Mutating a minibinder against a Bacteroidota response regulatory domain-containing protein

Target sequence: MKTGIAQQKNTLAFINDKSPILDLTYNNLVASGIEVLFRSENIKDGLSQLSTLKTLPQVCVIDLDFYDKNILAQLQELRTQYPTIKLISHSDIDTEKVVNPLLEIGFASYLLIGSDVDDFKKAIEGVSNGKRYFSMGVAEIAKEYFRNN

Starting binder, 92 residues: SIEVETPEEFKERIIRQLKYLKDILKKAIKAAEKFDPDEEIVKLAREFVEELEEYLEKGFDPADYHDAREVLLIAIRHANKLALYVERKRRQ

The site on this response regulatory domain had two main parts. The binder's N-terminal strand made backbone hydrogen bonds with target R132 and F134, next to M136. Its first and third helices covered a hydrophobic patch formed by target P20, I21, L24 and I113, and made salt bridges to nearby target aspartates, including D94, D116 and D119. All structures and binding effects were computed, not measured. Each candidate was made from the running best, initially the starting design, and compared with it.

1. The first candidate carried S1L, E5L and Y20H. S1 and E5 had made backbone hydrogen bonds to target R132 and F134, while Y20 lay against target L24 and hydrogen-bonded to N28. Predicted affinity decreased. The binder could not be placed reliably, so lost polar contacts from E5 and Y20 were only a possible explanation.

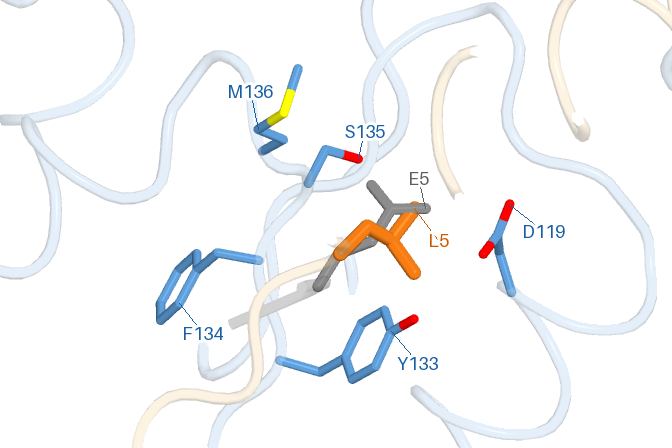
Binder E5L near target D119, F134 and M136, with the old side chain gray, the new one orange and target residues blue. Here and below, any dashes link polar atoms that lie close in one sampled model; some don't hold up in repeat predictions, and the text doesn't count them.

2. P7L, F10I and I24G altered the first helix, where P7 and F10 rested on target M136 and I24 met target L24. The set was expected to hurt, and gave no dependable complex. Glycine may have removed packing and loosened the helix, though the mutations beside M136 could also have contributed.

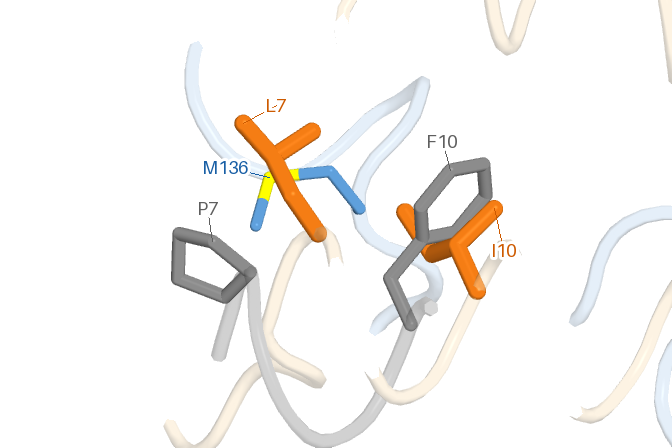
Binder F10I and P7L beside target M136.

3. Y20W and I24V changed two residues facing target L24, with the tyrosine also bonded to target N28. Predicted affinity increased greatly, and this became the running best. W20 gave up the hydrogen bond but covered both target I21 and L24, V24 kept its contact, and binder A79 reached I21. The broader indole probably suited this hydrophobic patch, although neither mutation was tested alone.

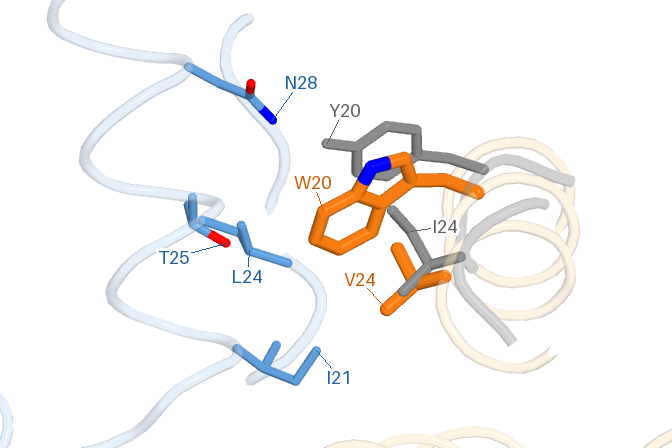
Binder Y20W and I24V with target I21, L24, T25 and N28.

4. Next came F10W, H66D and A83G. F10 had touched target M136 and A83 target P20; H66 had no regular partner. By the model, this candidate was less likely to bind. W10 still met M136, but G83 only grazed P20, binder E5 lost its backbone bond to target F134, and binder E87 approached the like-charged target D23. These costs may have outweighed new packing on target Y133 and D116.

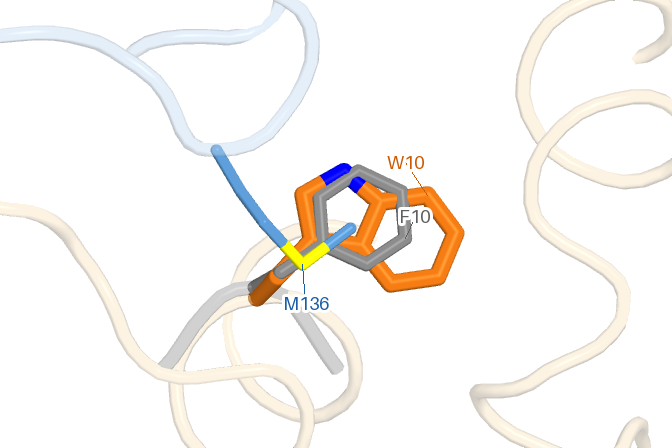
Binder F10W next to target M136.

5. T6W, E9H, W20L and I76Q were made together. T6 had brushed target M136, E9 formed a salt bridge with target K122, and W20 and I76 between them covered target I21, L24 and I113. The mutations were predicted to weaken binding severely. No reliable arrangement emerged, but shrinking W20 and putting a polar amide at 76 plausibly spoiled the hydrophobic cluster.

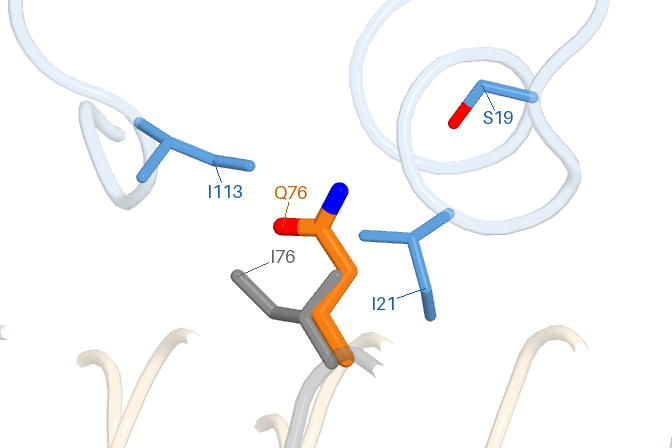
Binder I76Q, superimposed on the earlier design's pose, with target S19, I21 and I113.

6. Of the residues changed by K22L, V24I, E39A and L84E, V24 touched target L24 and L84 touched target P20; the others lay outside the interface. Predicted affinity was essentially unchanged, and the running best stayed. Binder I24 reached both target I21 and L24, while E84 scarcely met P20. Position 24 seemed to accept either branched side chain, though opposing effects could have cancelled.

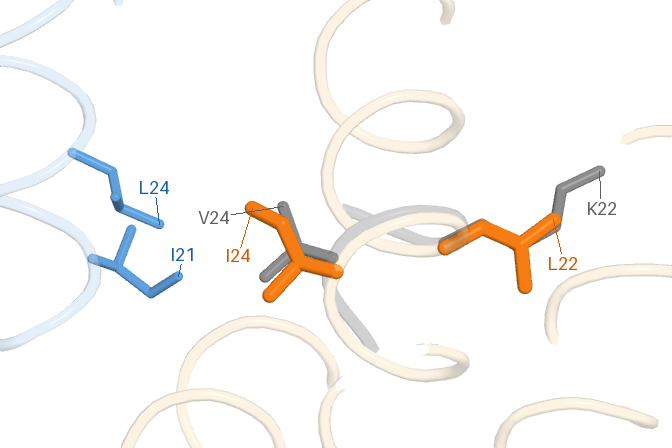
Binder V24I and K22L, shown with target I21 and L24.

7. This candidate combined S1Q, R13Y and L21M. S1 had paired with the backbone of target R132, and L21 rested on target I21. R13 had both bridged to target D119 and hydrogen-bonded to the G114 backbone. Predicted affinity fell sharply, leaving no trustworthy placement. Tyrosine cannot supply arginine's positive charge, a likely handicap beside this acidic stretch.

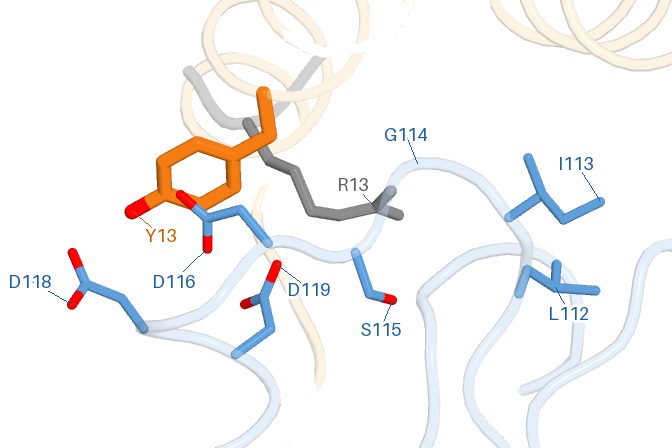
Binder R13Y near target G114, S115, D116 and D119.

8. E5D and L84G shortened two side chains. E5 had lain along target S135 and M136, bonding to the latter's backbone, and L84 had covered target P20. The pair was expected to reduce affinity greatly. Without a dependable complex the cause was uncertain: aspartate may have been too short for that bond, while glycine offered P20 little surface.

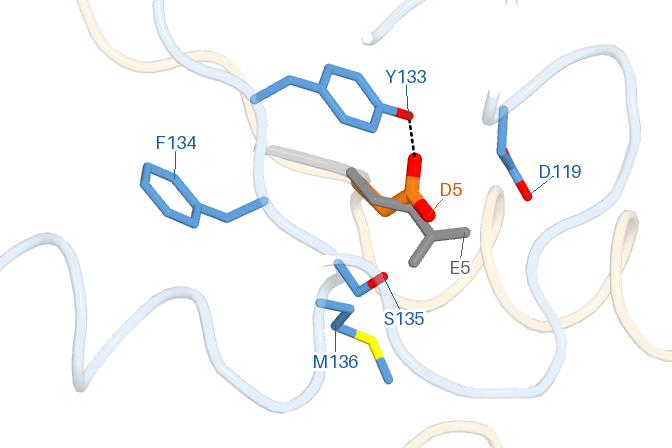
Binder E5D with target D119, Y133, S135 and M136.

9. Y65I, N80F and L84E all fell in the third helix. Y65 had hydrogen-bonded to target D94 and contacted L112, M136 and G137; N80 bonded to the target I21 backbone and, like L84, touched P20. The model made this candidate far less likely to bind and could not settle its position. Neither isoleucine nor phenylalanine can make those side-chain hydrogen bonds, which probably contributed.

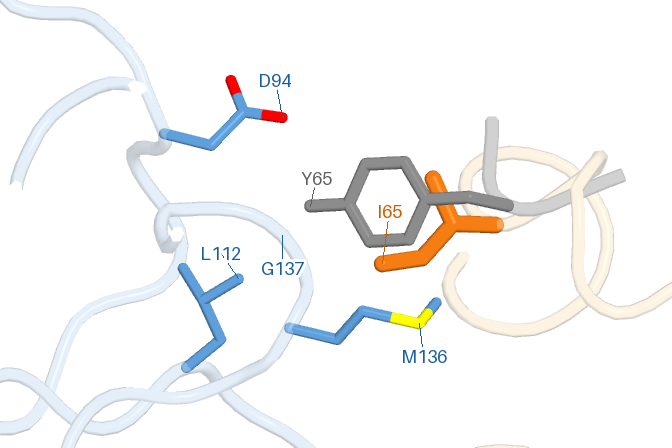
Binder Y65I among target D94, L112, M136 and G137.

10. F10W, K22L, A79G and Q92E followed. F10 had met target M136 and A79 target I21, whereas K22 and Q92 had no lasting contacts. The combination was predicted to strengthen binding and became the running best. W10 stayed on M136, G79 nearly let go of I21, and binder L73 gained target I113, while some packing on target G114 and L112 disappeared. Tryptophan may have covered methionine better, but it had also appeared in the unfavorable candidate 4, so the credit belonged to the set.

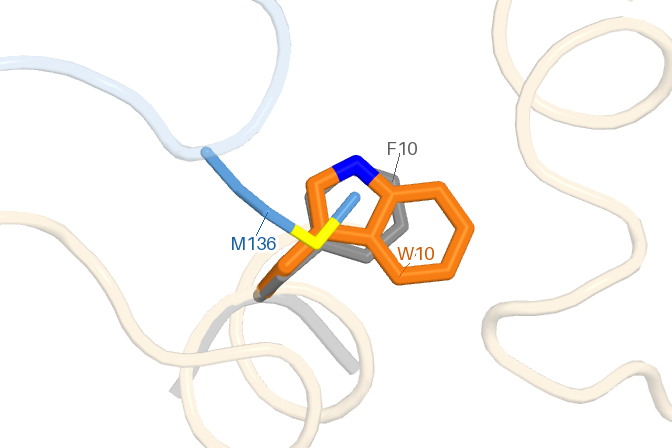
Binder F10W alongside target M136.

11. E39A changed a loop residue away from the interface, and L84E replaced the leucine on target P20. Together they were expected to hurt. A39 found no partner, and E84 made only glancing contact with P20. Losing nonpolar cover over the proline ring was a plausible cause, although candidate 6 had absorbed both mutations in another background.

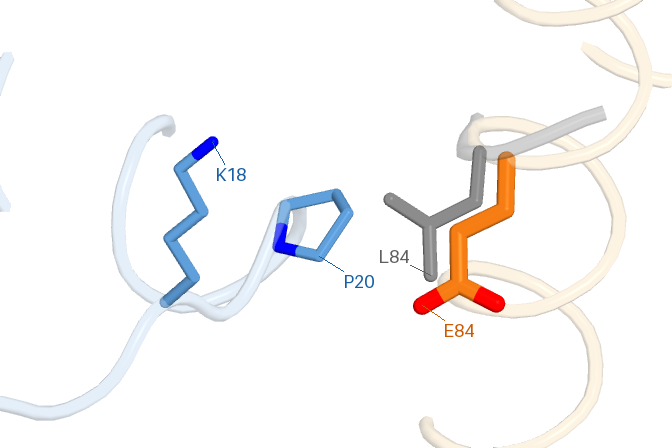
Binder L84E near target K18 and P20.

12. The next set was I2L, R13K, L72D and L84V. I2 had sat against target F134 and F146, R13 engaged target G114 through D116 and D119, L72 lay on target I113 and G114, and L84 on P20. Predicted affinity decreased steeply, and no credible complex resulted. Burying a carboxylate at 72 looked costly, but the three conservative mutations could not be cleared.

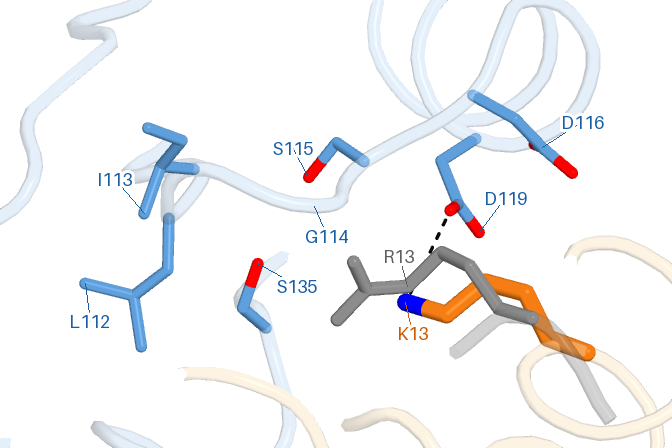
Binder R13K with target G114, S115, D116 and D119.

13. I2Q, E9D, L73M and G79L were spread across the interface. I2 had contacted target F134 and F146, E9 paired with target K122, L73 met target I113, and G79 skimmed target I21. They were predicted to weaken binding greatly. The binder's placement was uncertain; glutamine may have suited the aromatic pair poorly, or leucine at 79 may have crowded I21.

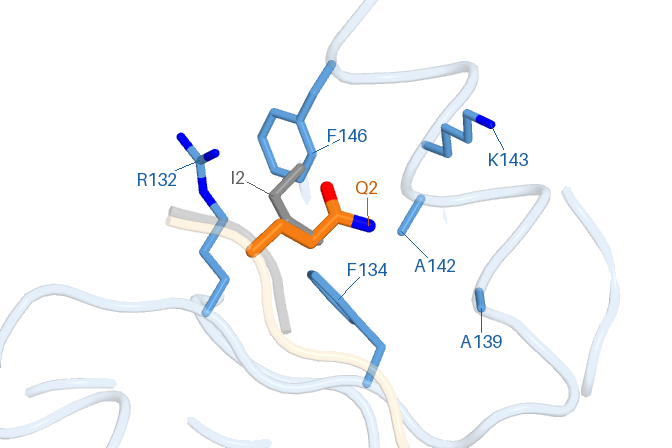
Binder I2Q near target F134, A139, K143 and F146.

14. I2M and E9Q, at the same contacts with the target's phenylalanines and K122, came with R69N and N80L. R69 had formed a salt bridge with target D94 and bonded to the D92 backbone, and N80 to the target I21 backbone. This candidate was much less likely to bind, by the model, which found no convincing orientation. Removing salt bridges and hydrogen bonds together was probably too much.

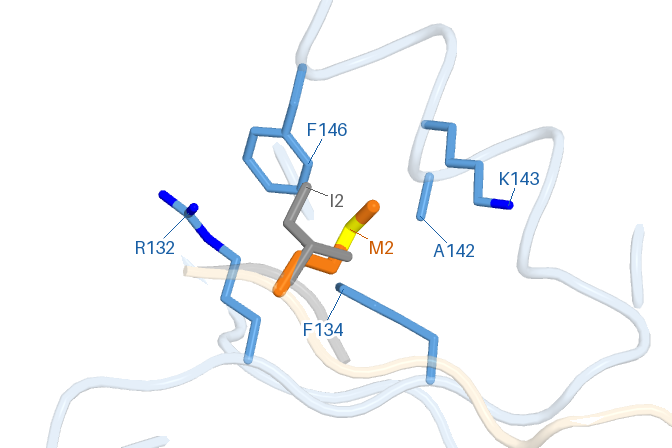
Binder I2M beside target F134, K143 and F146.

15. A83G and L84E changed neighbors that both rested on target P20. Predicted affinity held about level, so neither was kept. G83 almost lost P20, but E84 packed against it. Binder N80 gained a hydrogen bond to target S19, perhaps offsetting the loss of Y65's bond to target D94, the loss of L73's packing, and E87's approach to target D23.

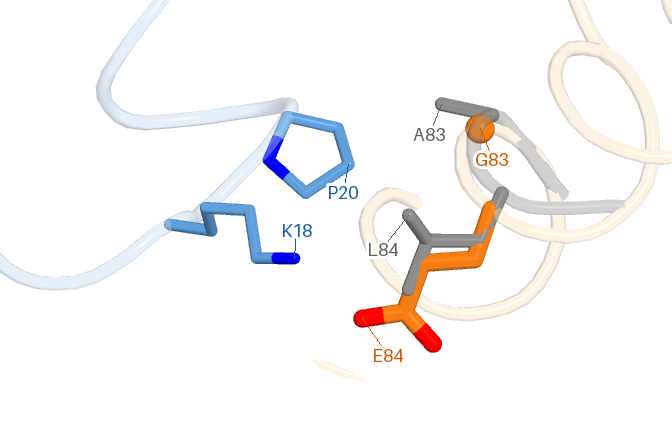
Binder L84E and A83G with target K18 and P20.

16. I2V, E5D, R16K and E87M were tried together. I2 had touched target F134 and F146, E5 had bonded to the target backbone at F134 and M136, and R16 and E87 formed salt bridges with target D116 and K18, respectively. The set was expected to reduce affinity sharply. V2 traded F146 for target K143, D5 turned to target K122 and Y133, and M87 lost K18, although K16 bridged both target D116 and D118. Binder R13 and Y65 also lost hydrogen bonds. Apparently the new charge pairs could not replace the original anchoring.

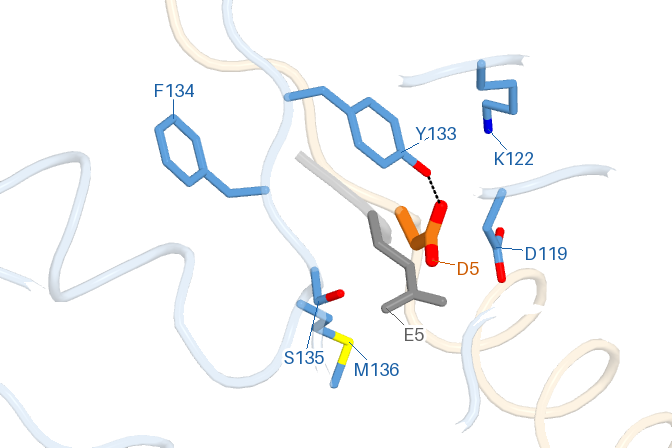
Binder E5D among target D119, K122, Y133, F134 and M136.

17. I41V trimmed a second-helix residue with no persistent target contact, and L84E again replaced the leucine over target P20. Predicted affinity decreased. E84 had no stable partner, though binder Q17 gained a bond to the target S115 backbone. As in candidate 11, uncovering P20 may have mattered, and an effect of V41 on the binder's own fold remained possible.

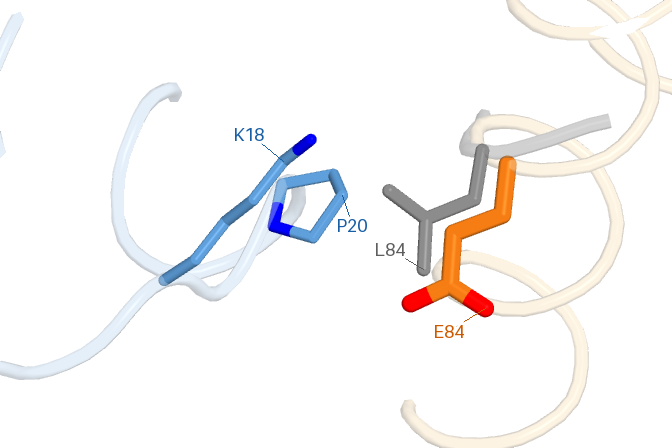
Binder L84E shown with target K18 and P20.

18. D61E, at a loop position off the interface, joined A83G and L84E at the residues over target P20. These mutations were expected to enhance affinity, and the candidate became the running best. E84 packed on P20, G83 only brushed it, and E61 made no consistent contact. D61E was the sole difference from candidate 15, so it tipped the balance in this background, but the contacts did not explain how.

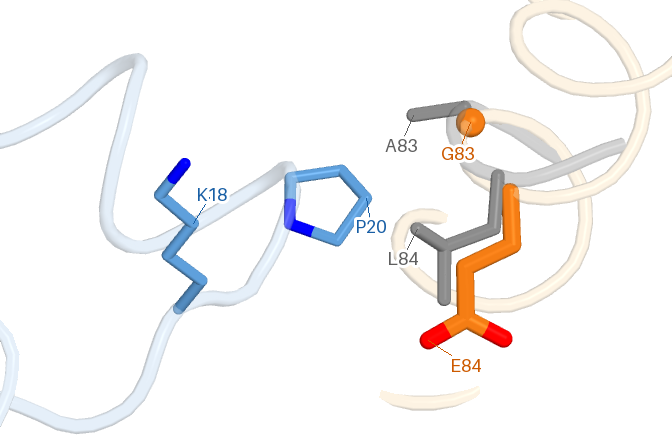
Binder L84E and A83G beside target K18 and P20.

Candidate 18 was the best overall, with a confidently modelled interface and much higher predicted affinity than the start. It carried Y20W and I24V from candidate 3; F10W, K22L, A79G and Q92E from candidate 10; and its own D61E, A83G and L84E.

Final binder: SIEVETPEEWKERIIRQLKWLLDVLKKAIKAAEKFDPDEEIVKLAREFVEELEEYLEKGFEPADYHDAREVLLIAIRHGNKLGEYVERKRRE

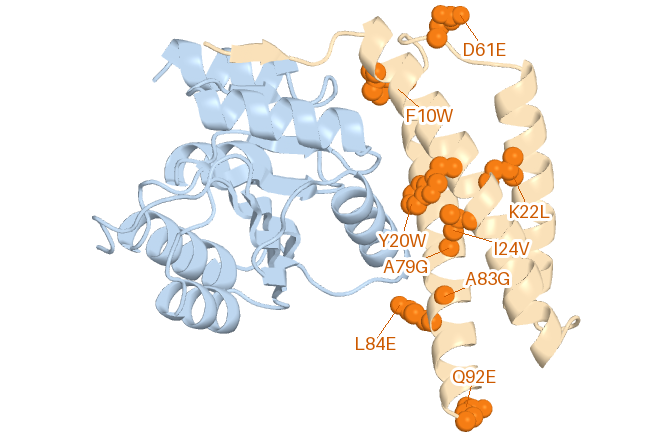
The whole final complex, with the target pale blue, the binder pale orange and side chains that differ from the start as orange spheres.

The predictions favored a binder with broad hydrophobic cover over target I21, L24 and I113: tryptophan at binder position 20, valine or isoleucine at 24, and aliphatic side chains at 21, 72 and 76. They also favored a strand paired with target R132 and F134, with binder I2 against target F134 and F146, a full-length glutamate at 5, and proline at 7 and an aromatic at 10 around target M136. Among polar contacts, they favored keeping binder E9 by target K122, R13 and R16 along the target's acidic stretch around D116, Y65 and R69 at target D94, and N80 at the target I21 backbone.

Over target P20, leucine served at binder position 84, while glutamate packed well only alongside G83. The predictions disfavored sets that put polar residues at binder positions 2, 72 or 76, shortened E5, or removed the polar anchors. Since every candidate carried several mutations, these preferences for individual positions remained inferences.